Mutating an antibody Fv against a DNA polymerase beta-like domain

The target is a DNA polymerase beta-like N-terminal domain-containing protein from a Dehalococcoidia bacterium.

Target sequence: MVSNKEIAELFDSMASLLEIKGDSIFKIRAYRRAARIIEQLPTPLEQAIKDGVNLMSIPGIGKAISNKIEEMVSTGKVATYERLKGELSPRNL

Starting Fv, with VH and VL each numbered sequentially: VH: QVQLVQSGAEVKKPGSSVKVSCKASGGSFSKDAFSWVRQAPGQGLEWMGGIILKFDIINYAQKFQGRVTITADESTSTAYMELSSLRSEDTAVYYCARNPGYSTPRGVIWGQGTMVTVSS VL: DIQMTQSPSTLSASVGDRVTITCRASRDISNNLAWYQQKPGKAPKLLIYLADSLESGVPSRFSGSGSGTEFTLTISSLQPDDFATYYCQQGNFYKGYTFGGGTKVEIK

Predicted complex (target, then binder):
Amino acid sequence: MVSNKEIAELFDSMASLLEIKGDSIFKIRAYRRAARIIEQLPTPLEQAIKDGVNLMSIPGIGKAISNKIEEMVSTGKVATYERLKGELSPRNL
Amino acid sequence: QVQLVQSGAEVKKPGSSVKVSCKASGGSFSKDAFSWVRQAPGQGLEWMGGIILKFDIINYAQKFQGRVTITADESTSTAYMELSSLRSEDTAVYYCARNPGYSTPRGVIWGQGTMVTVSS
Amino acid sequence: DIQMTQSPSTLSASVGDRVTITCRASRDISNNLAWYQQKPGKAPKLLIYLADSLESGVPSRFSGSGSGTEFTLTISSLQPDDFATYYCQQGNFYKGYTFGGGTKVEIK
């Protein structure tokens, strides 16, 4: 079971890892914005997905963000996050 | 509100090591980045390395790779920098800096500096 | 490593002058550039972050501009408190932070 808080923390962490890496400011801002939107949602995203809600109907949630939310809810992991974490591990610095 | 207090001045012999501490108070320790920056007398600022505590990411400037070790102790809110195989060229003021962001220094706080003198 | 070349190394100016300091990165750093002021015996003080954003408490006579590889710090009307050494810094932690060599602003 994945809470909206956990999903928001995931996006905030991805934004932070991109910032550490010096990646695109537009990607960083998009993930930060998504985290804030998710924190404030009145309904659990896991339930919204179960109810067939189109996540892209949420203002500020595009296709890339929606896909990552669905990945997190269904698998407990997001490949993008795991890749970023691996690239920044002490062995690769 | 946040303060960084560094350990006191040290006089060291060539070939020895020094470990400088940087105690943080008045803020969250576990989400911050800490950098070590030194400045030799009359010279510019030189980044030595840093640690990002949330993700346990450590990086060192290439010049210091192999001689510098940066660690942190969350239970005491203290960051450390240890420099080994000291030479006279390592005589400098050593600063710690706390960065609430990771790449952007907005809100950065500096310690008072620690003078390390390396002489025979 | 990302090299930061700062110019001039020394600058003589009078109170009231417009002062311009430049910093050039060896590769594109987007807007990930900060400016610091340092006075003798003191830790550096942040002035500008993200190339053009003014840190809280810094006088509005300080401004920053640039993106990519070329950046400028401007002091619109130099005050007595502004005689100091200025450093730029690129903030890519993964590549390792680097500082420019400094610009000492002296009384003419």
């Amino acid at each position: 079971m994945v809470s909206n808080k956990e999903i928001a923390e995931l996006f905030d962490s991805m934004a932070s890892l991109l910032e550490i890496k010096g990646d695109s400011i537009f990607k960083i801002r998009a993930y930060r914005r998504a985290a804030r939107i998710i924190e404030q949602l009145p309904t659990p995203l896991e339930q919204a997905i179960k109810d067939g809600v189109n996540l892209m109907s949420i203002p500020g949630i595009g296709k890339a963000i929606s896909n990552k939310i669905e990945e997190m809810v269904s698998t407990g992991k997001v490949a993008t996050y795991e890749r970023l974490k691996g690239e920044l591990s002490p062995r690769n610095l | 509100q946040v303060q960084l207090v560094q350990s006191g001045a040290e006089v060291k012999k060539p070939g020895s090591s020094v470990k400088v501490s940087c105690k943080a108070s008045g803020g969250s320790f576990s989400k911050d980045a800490f950098s070590w920056v030194r400045q030799a007398p009359g010279q510019g600022l030189e980044w030595m390395g840093g640690i990002i505590l949330k993700f346990d990411i450590i990086n060192y400037a290439q010049k210091f790779q192999g001689r510098v070790t940066i660690t942190a102790d969350e239970s005491t809110s203290t960051a450390y920098m240890e420099l080994s195989s000291l030479r006279s060229e390592d005589t400098a003021v050593y600063y710690c800096a706390r960065n609430p962001g990771y790449s952007t220094p907005r809100g950065v706080i500096w310690g008072q500096g620690t003078m390390v003198t390396v002489s025979s | 490593d990302i090299q930061m070349t700062q110019s001039p190394s020394t600058l003589s100016a009078s109170v009231g002058d417009r002062v311009t300091i430049t910093c050039r990165a060896s590769r594109d750093i987007s807007n990930n550039l900060a400016w610091y002021q340092q006075k003798p015996g003191k830790a550096p003080k942040l002035l500008i972050y993200l190339a053009d954003s003014l840190e809280s408490g810094v006088p509005s006579r300080f401004s920053g501009s640039g993106s990519g590889t070329e950046f400028t710090l401007t002091i619109s009307s130099l005050q007595p408190d502004d005689f100091a050494t200025y450093y730029c810094q690129q903030g890519n932690f993964y590549k390792g932070y680097t500082f420019g060599g400094g610009t000492k602003v002296e009384i003419k």

All structures and binding changes described here were computed, and none was measured.

1. The first candidate combined VH F55E and I57N in CDR-H2. Phe55 had lain against target Ser13, Ser16, Leu17 and Ile20, and Ile57 against target Ile20 and Leu88. Predicted affinity fell sharply, and the Fv could not be placed reliably. Polar side chains probably suited this largely hydrophobic patch poorly, though the two effects could not be separated.

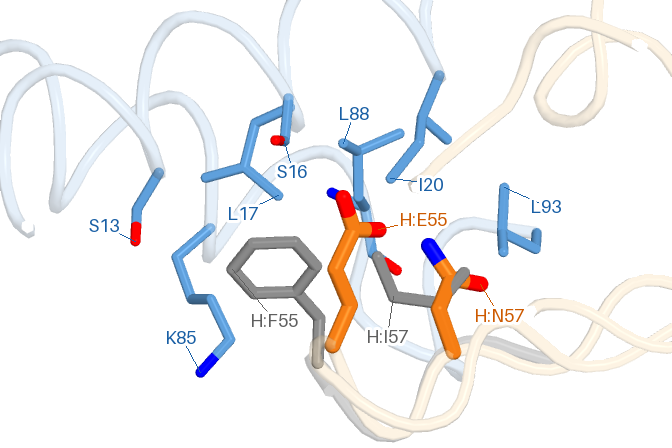
VH F55E and I57N overlaid on the earlier pose near target Leu17, Ile20 and Leu88, with old side chains gray, new ones orange and target residues blue. In every panel, a dashed line is a polar contact in that particular model; the description keeps to bonds found in a majority of the models.

2. VL N92I replaced a CDR-L3 asparagine that hydrogen-bonded to the backbone of target Lys21. Predicted affinity rose, making this the baseline. Ile92 rested on target Gly22, whose lack of a side chain may leave room for close nonpolar contact. VH Lys54 also gained a salt bridge to target Glu9, and VL Tyr94 traded side-chain contact with target Lys21 for Ile20.

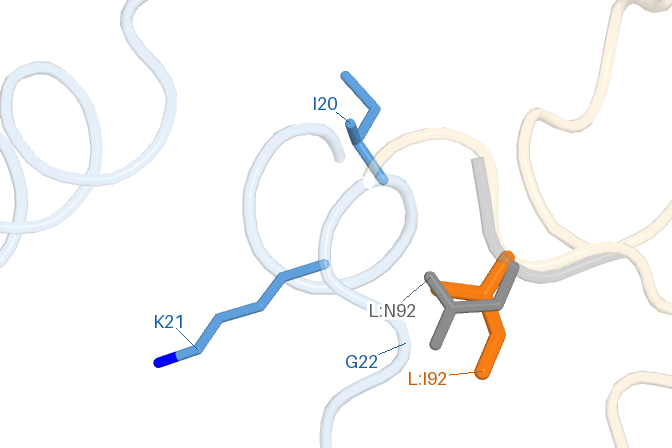
VL N92I beside target Ile20, Lys21 and Gly22.

3. VL I92F put an aromatic ring where isoleucine met target Gly22. Predicted affinity dropped steeply, with no dependable binding arrangement, so Ile92 stayed. The site seemed to favor a compact hydrophobic group.

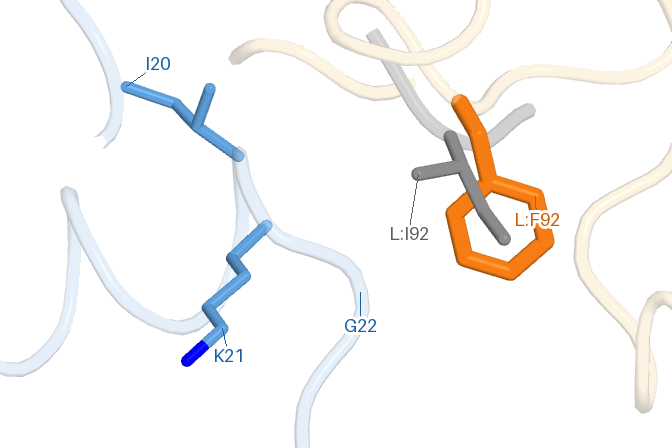
VL I92F near target Lys21 and Gly22.

4. VH G101P and S103G were made together in CDR-H3. Gly101 had grazed target Glu19, while Ser103 sat against it. The pair raised predicted affinity and joined the baseline. Both new residues touched the target only lightly. VH Tyr102 lost contacts with target Ser16 and Glu19, but VH Thr104 settled against Glu19 and VL Asn31 against target Ile25. Proline restricts a backbone and glycine frees it, so together they may have reshaped the loop.

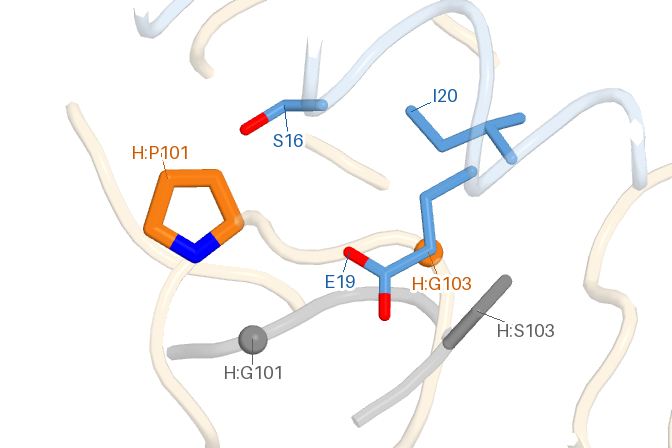
VH G101P and S103G near target Ser16, Glu19 and Ile20, with the old binder overlaid on the new pose.

5. VL F93Y and Y94F exchanged neighboring aromatics. Both had touched target Ile20, and Tyr94 also shared a backbone hydrogen bond with it and reached target Leu88. A large fall in predicted affinity followed, and the docking became uncertain. Burying a hydroxyl at 93, removing one at 94, or both could have been responsible.

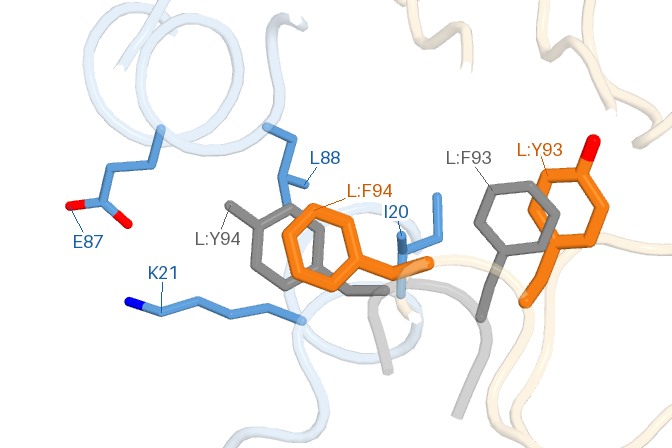
VL F93Y and Y94F near target Ile20, Lys21 and Leu88.

6. VL K95R changed a lysine with no lasting target contact. Predicted affinity held level, and the baseline was kept. Arginine preserved the charge and likewise stayed off the target. The VH Thr104 hydrogen bond to target Glu19 and the VL Asn31 contact with target Ile25 disappeared at no evident cost.

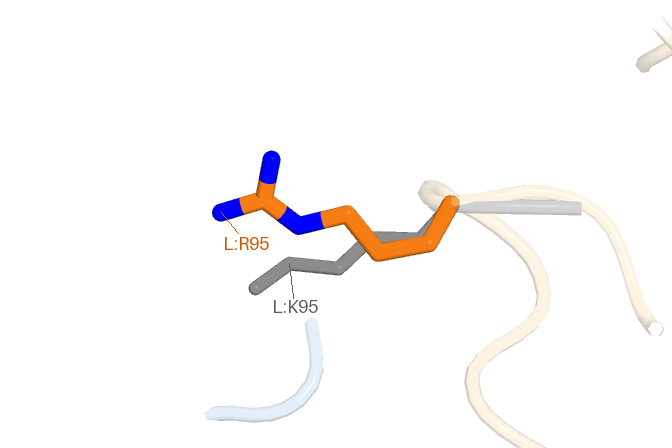
VL K95R, with no target residue close enough to draw.

7. VH I57D placed a carboxylate where isoleucine had covered target Ile20 and Leu88. Predicted affinity plunged, and the model found no convincing placement. Burying a charge against hydrocarbon is costly, which would explain why this mutation alone was so damaging.

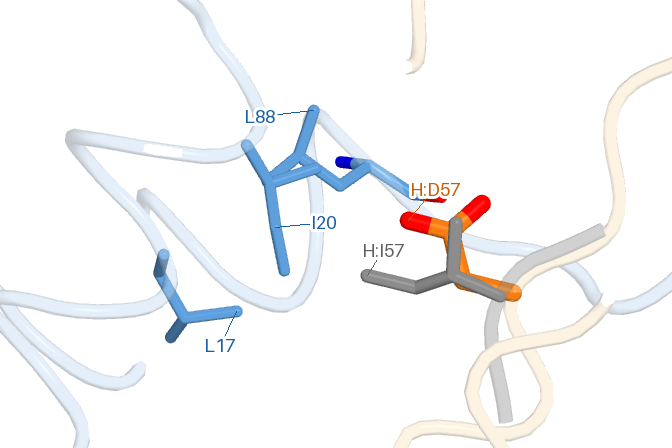
VH I57D overlaid on the earlier pose near target Leu17, Ile20 and Leu88.

8. This candidate paired VH I51L with F55L. Ile51 had made no consistent target contact, whereas Phe55 spanned target Ser13, Ser16, Leu17 and Ile20. Predicted affinity fell a long way, leaving the complex ill defined. Leucine may have covered too little of the helix, or the change at 51 may have disturbed the loop's support.

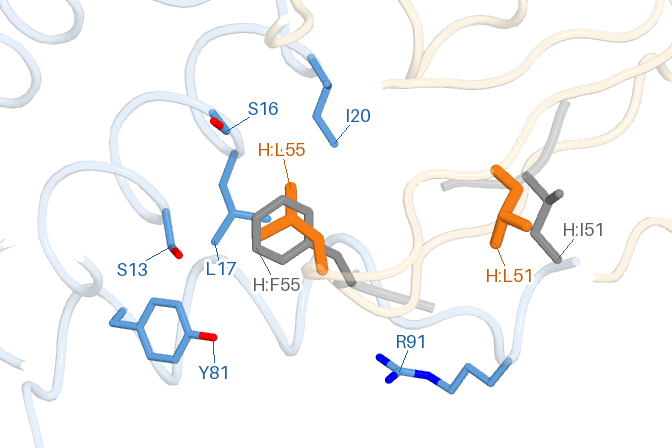
VH I51L and F55L with target Ser13, Ser16, Leu17 and Ile20.

9. VH G103R added a long, positive side chain where glycine had skimmed target Ser16, Glu19 and Ile20. The result was a steep fall in predicted affinity. Arg103 touched target Glu19 and Ile28 and made a backbone hydrogen bond to Glu19, while VL Asn31 left target Ile25. The added contacts did not explain the fall, which may have reflected strain in the loop.

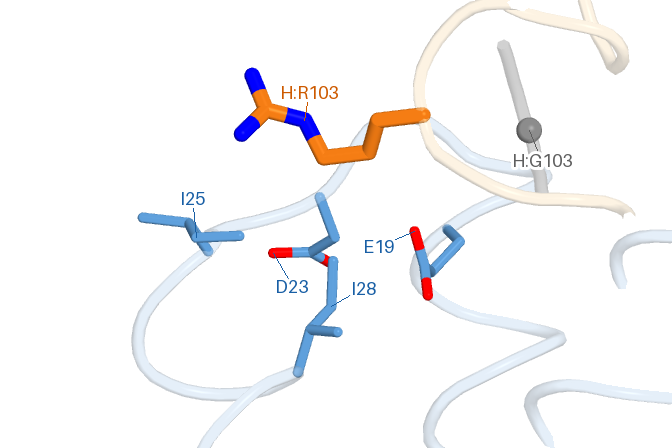
VH G103R near target Glu19, Ile25 and Ile28, with the old binder overlaid on the new pose.

10. VH Y102G removed a ring that only brushed target Ser16, Glu19 and Arg32. Predicted affinity was essentially unchanged, so Tyr102 remained. Gly102 also made only faint contacts, and VH Thr104 and VL Asn31 lost touch with the target. The ring apparently contributed little.

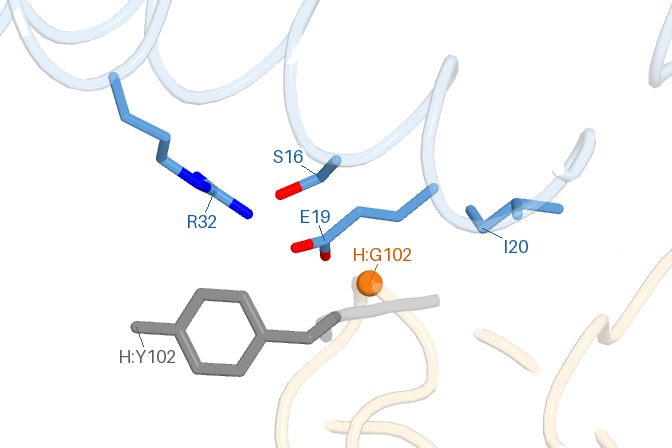
VH Y102G near target Ser16, Glu19, Ile20 and Arg32.

11. VH T104V replaced a threonine that leaned on target Glu19 and hydrogen-bonded to it. Predicted affinity hardly moved, and the baseline stood. Valine, similar in shape but lacking the hydroxyl, kept the packing without the bond. That bond probably gained little over bonding to water.

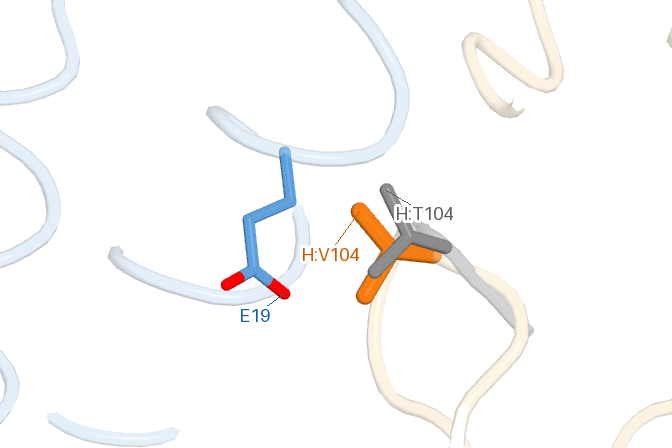
VH T104V beside target Glu19.

12. VH G103N introduced an amide at the glycine lying lightly over target Ser16, Glu19 and Ile20. Predicted affinity fell heavily. Asn103 just reached target Arg32, while VH Thr104 lost its packing on Glu19 and VL Asn31 its contact with target Ile25. A smaller, neutral side chain thus seemed to upset the loop too.

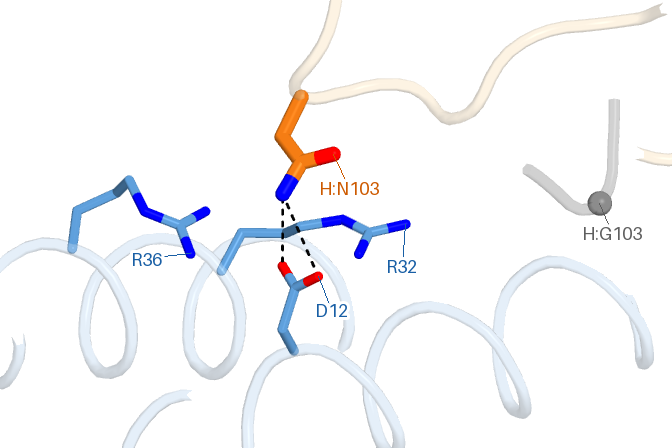
VH G103N near target Asp12, Arg32 and Arg36, with the old binder overlaid on the new pose.

13. VL I92N restored the starting residue in place of the isoleucine on target Gly22. Down went predicted affinity, by a wide margin. Asn92 merely grazed target Ile20, Lys21 and Gly22 without recovering its hydrogen bond, and VL Asn31 lost target Ile25. This supported the value of nonpolar packing at 92.

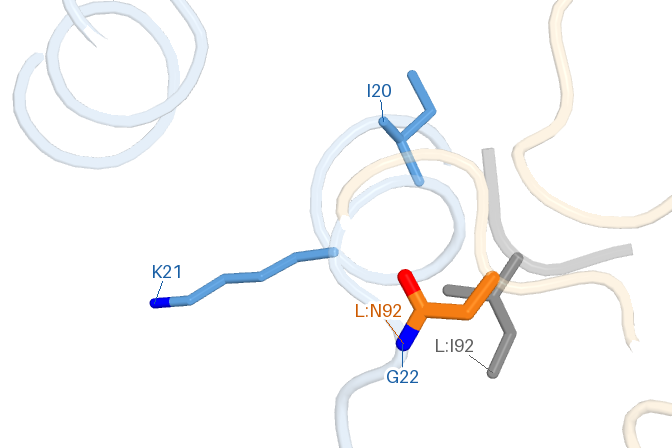
VL I92N beside target Ile20, Lys21 and Gly22.

14. VH I57Y enlarged the residue bridging target Ile20 and Leu88. Predicted affinity fell sharply. Tyr57 kept Leu88 but lost Ile20, and the Fv shifted, bringing VH Phe55 onto Leu88 and VL Ile92 onto target Lys21. Taken with aspartate, this suggested that the site needed isoleucine's shape as well as its nonpolar character.

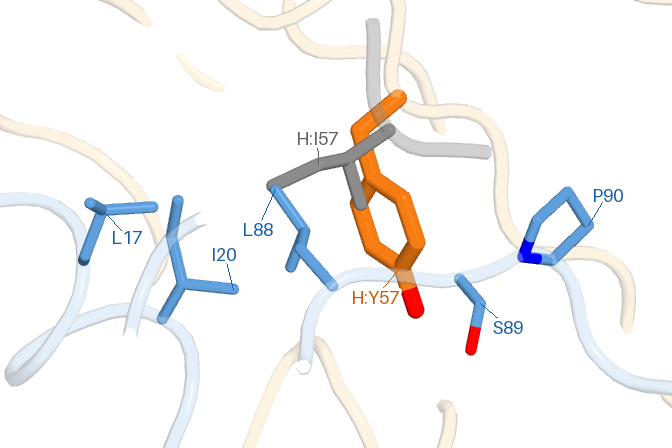
VH I57Y near target Leu17, Ile20, Leu88 and Pro90.

15. VL N32K lengthened a CDR-L1 residue that had slight contact with target Glu19. Predicted affinity fell, though less drastically. Lys32 lay against Glu19 without forming a salt bridge, so it may have shed water with no charge pairing to compensate.

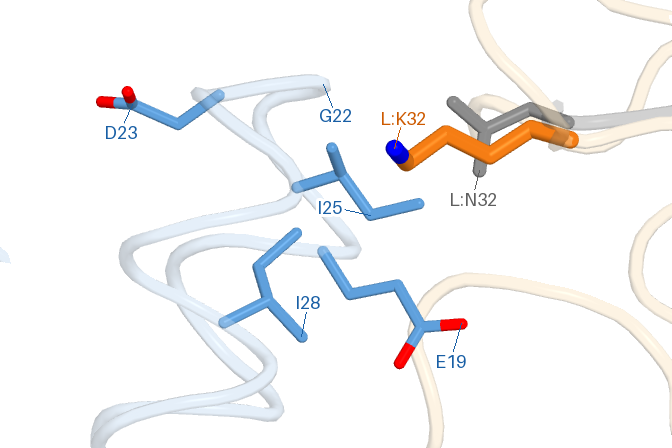
VL N32K near target Glu19, Asp23 and Ile25.

16. VH G107N altered a CDR-H3 glycine that had no persistent contact with the target. Predicted affinity rose, and the candidate became the baseline. Asn107 also stayed clear of the target, so contacts offered no explanation. It may have steadied the loop.

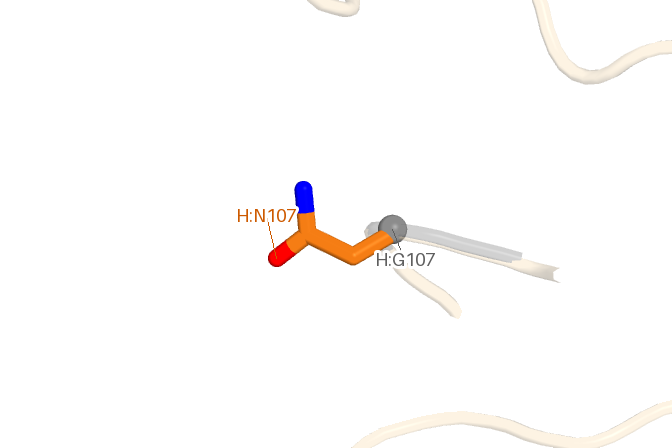
VH G107N, with no target residue close enough to draw.

17. VH G103A added one methyl group to the glycine bordering target Ser16, Glu19 and Ile20. Predicted affinity suffered a large fall. Ala103 met Ile20, but VH Thr104 lost its hydrogen bonds to Glu19, and VH Tyr102 its backbone bond to target Arg32. Like arginine and asparagine, alanine suggested that the loop containing Pro101 needed glycine's small size or backbone freedom.

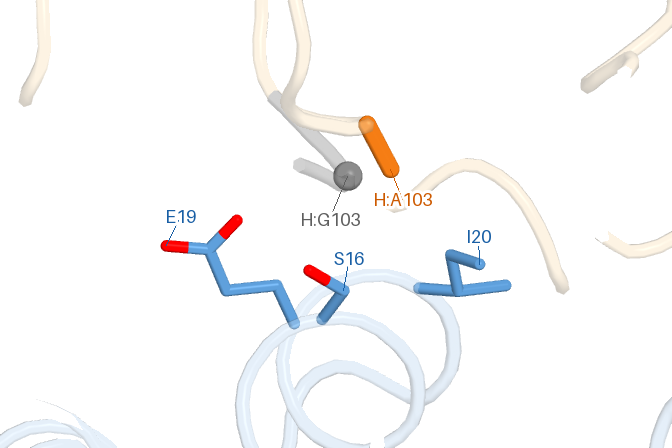
VH G103A near target Ser16, Glu19 and Ile20.

The best design was candidate 16, carrying VL N92I and VH G101P, S103G and G107N. Its predicted affinity was far above that of the starting Fv, and its interface was modelled with confidence.

Final sequence: VH: QVQLVQSGAEVKKPGSSVKVSCKASGGSFSKDAFSWVRQAPGQGLEWMGGIILKFDIINYAQKFQGRVTITADESTSTAYMELSSLRSEDTAVYYCARNPPYGTPRNVIWGQGTMVTVSS VL: DIQMTQSPSTLSASVGDRVTITCRASRDISNNLAWYQQKPGKAPKLLIYLADSLESGVPSRFSGSGSGTEFTLTISSLQPDDFATYYCQQGIFYKGYTFGGGTKVEIK

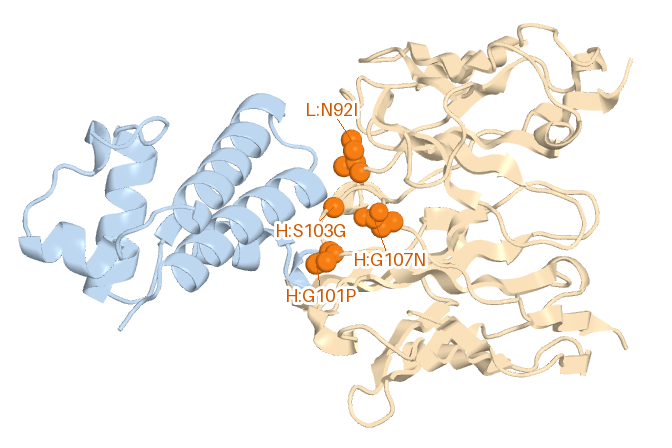
The final complex, with the target pale blue, the Fv pale orange and side chains that differ from the start as orange spheres.

The predictions favored a close-fitting hydrophobic cluster around target Ile20, formed by VH Ile52, Phe55 and Ile57 and VL Phe93 and Tyr94, with VH Ile57 and VL Tyr94 extending to target Leu88. They favored branched, nonpolar isoleucine at both VH 57 and VL 92, the latter against target Gly22. The aromatics at VH 55 and VL 93 and 94 looked worth keeping, although they were only mutated in pairs.

Polar contacts bordered this cluster. VH Lys54 formed a salt bridge with target Glu9, and VH Arg106 formed one with target Glu19 despite lying near the like-charged target Arg32, but neither was tested by mutation. In CDR-H3 the predictions favored Pro101 with Gly103, plus Asn107, while the Tyr102 ring and Thr104 hydroxyl appeared dispensable. They argued against charge at VH 57, lysine at VL 32, aromatic bulk at VH 57 or VL 92, and any side chain at VH 103 once Pro101 was in place.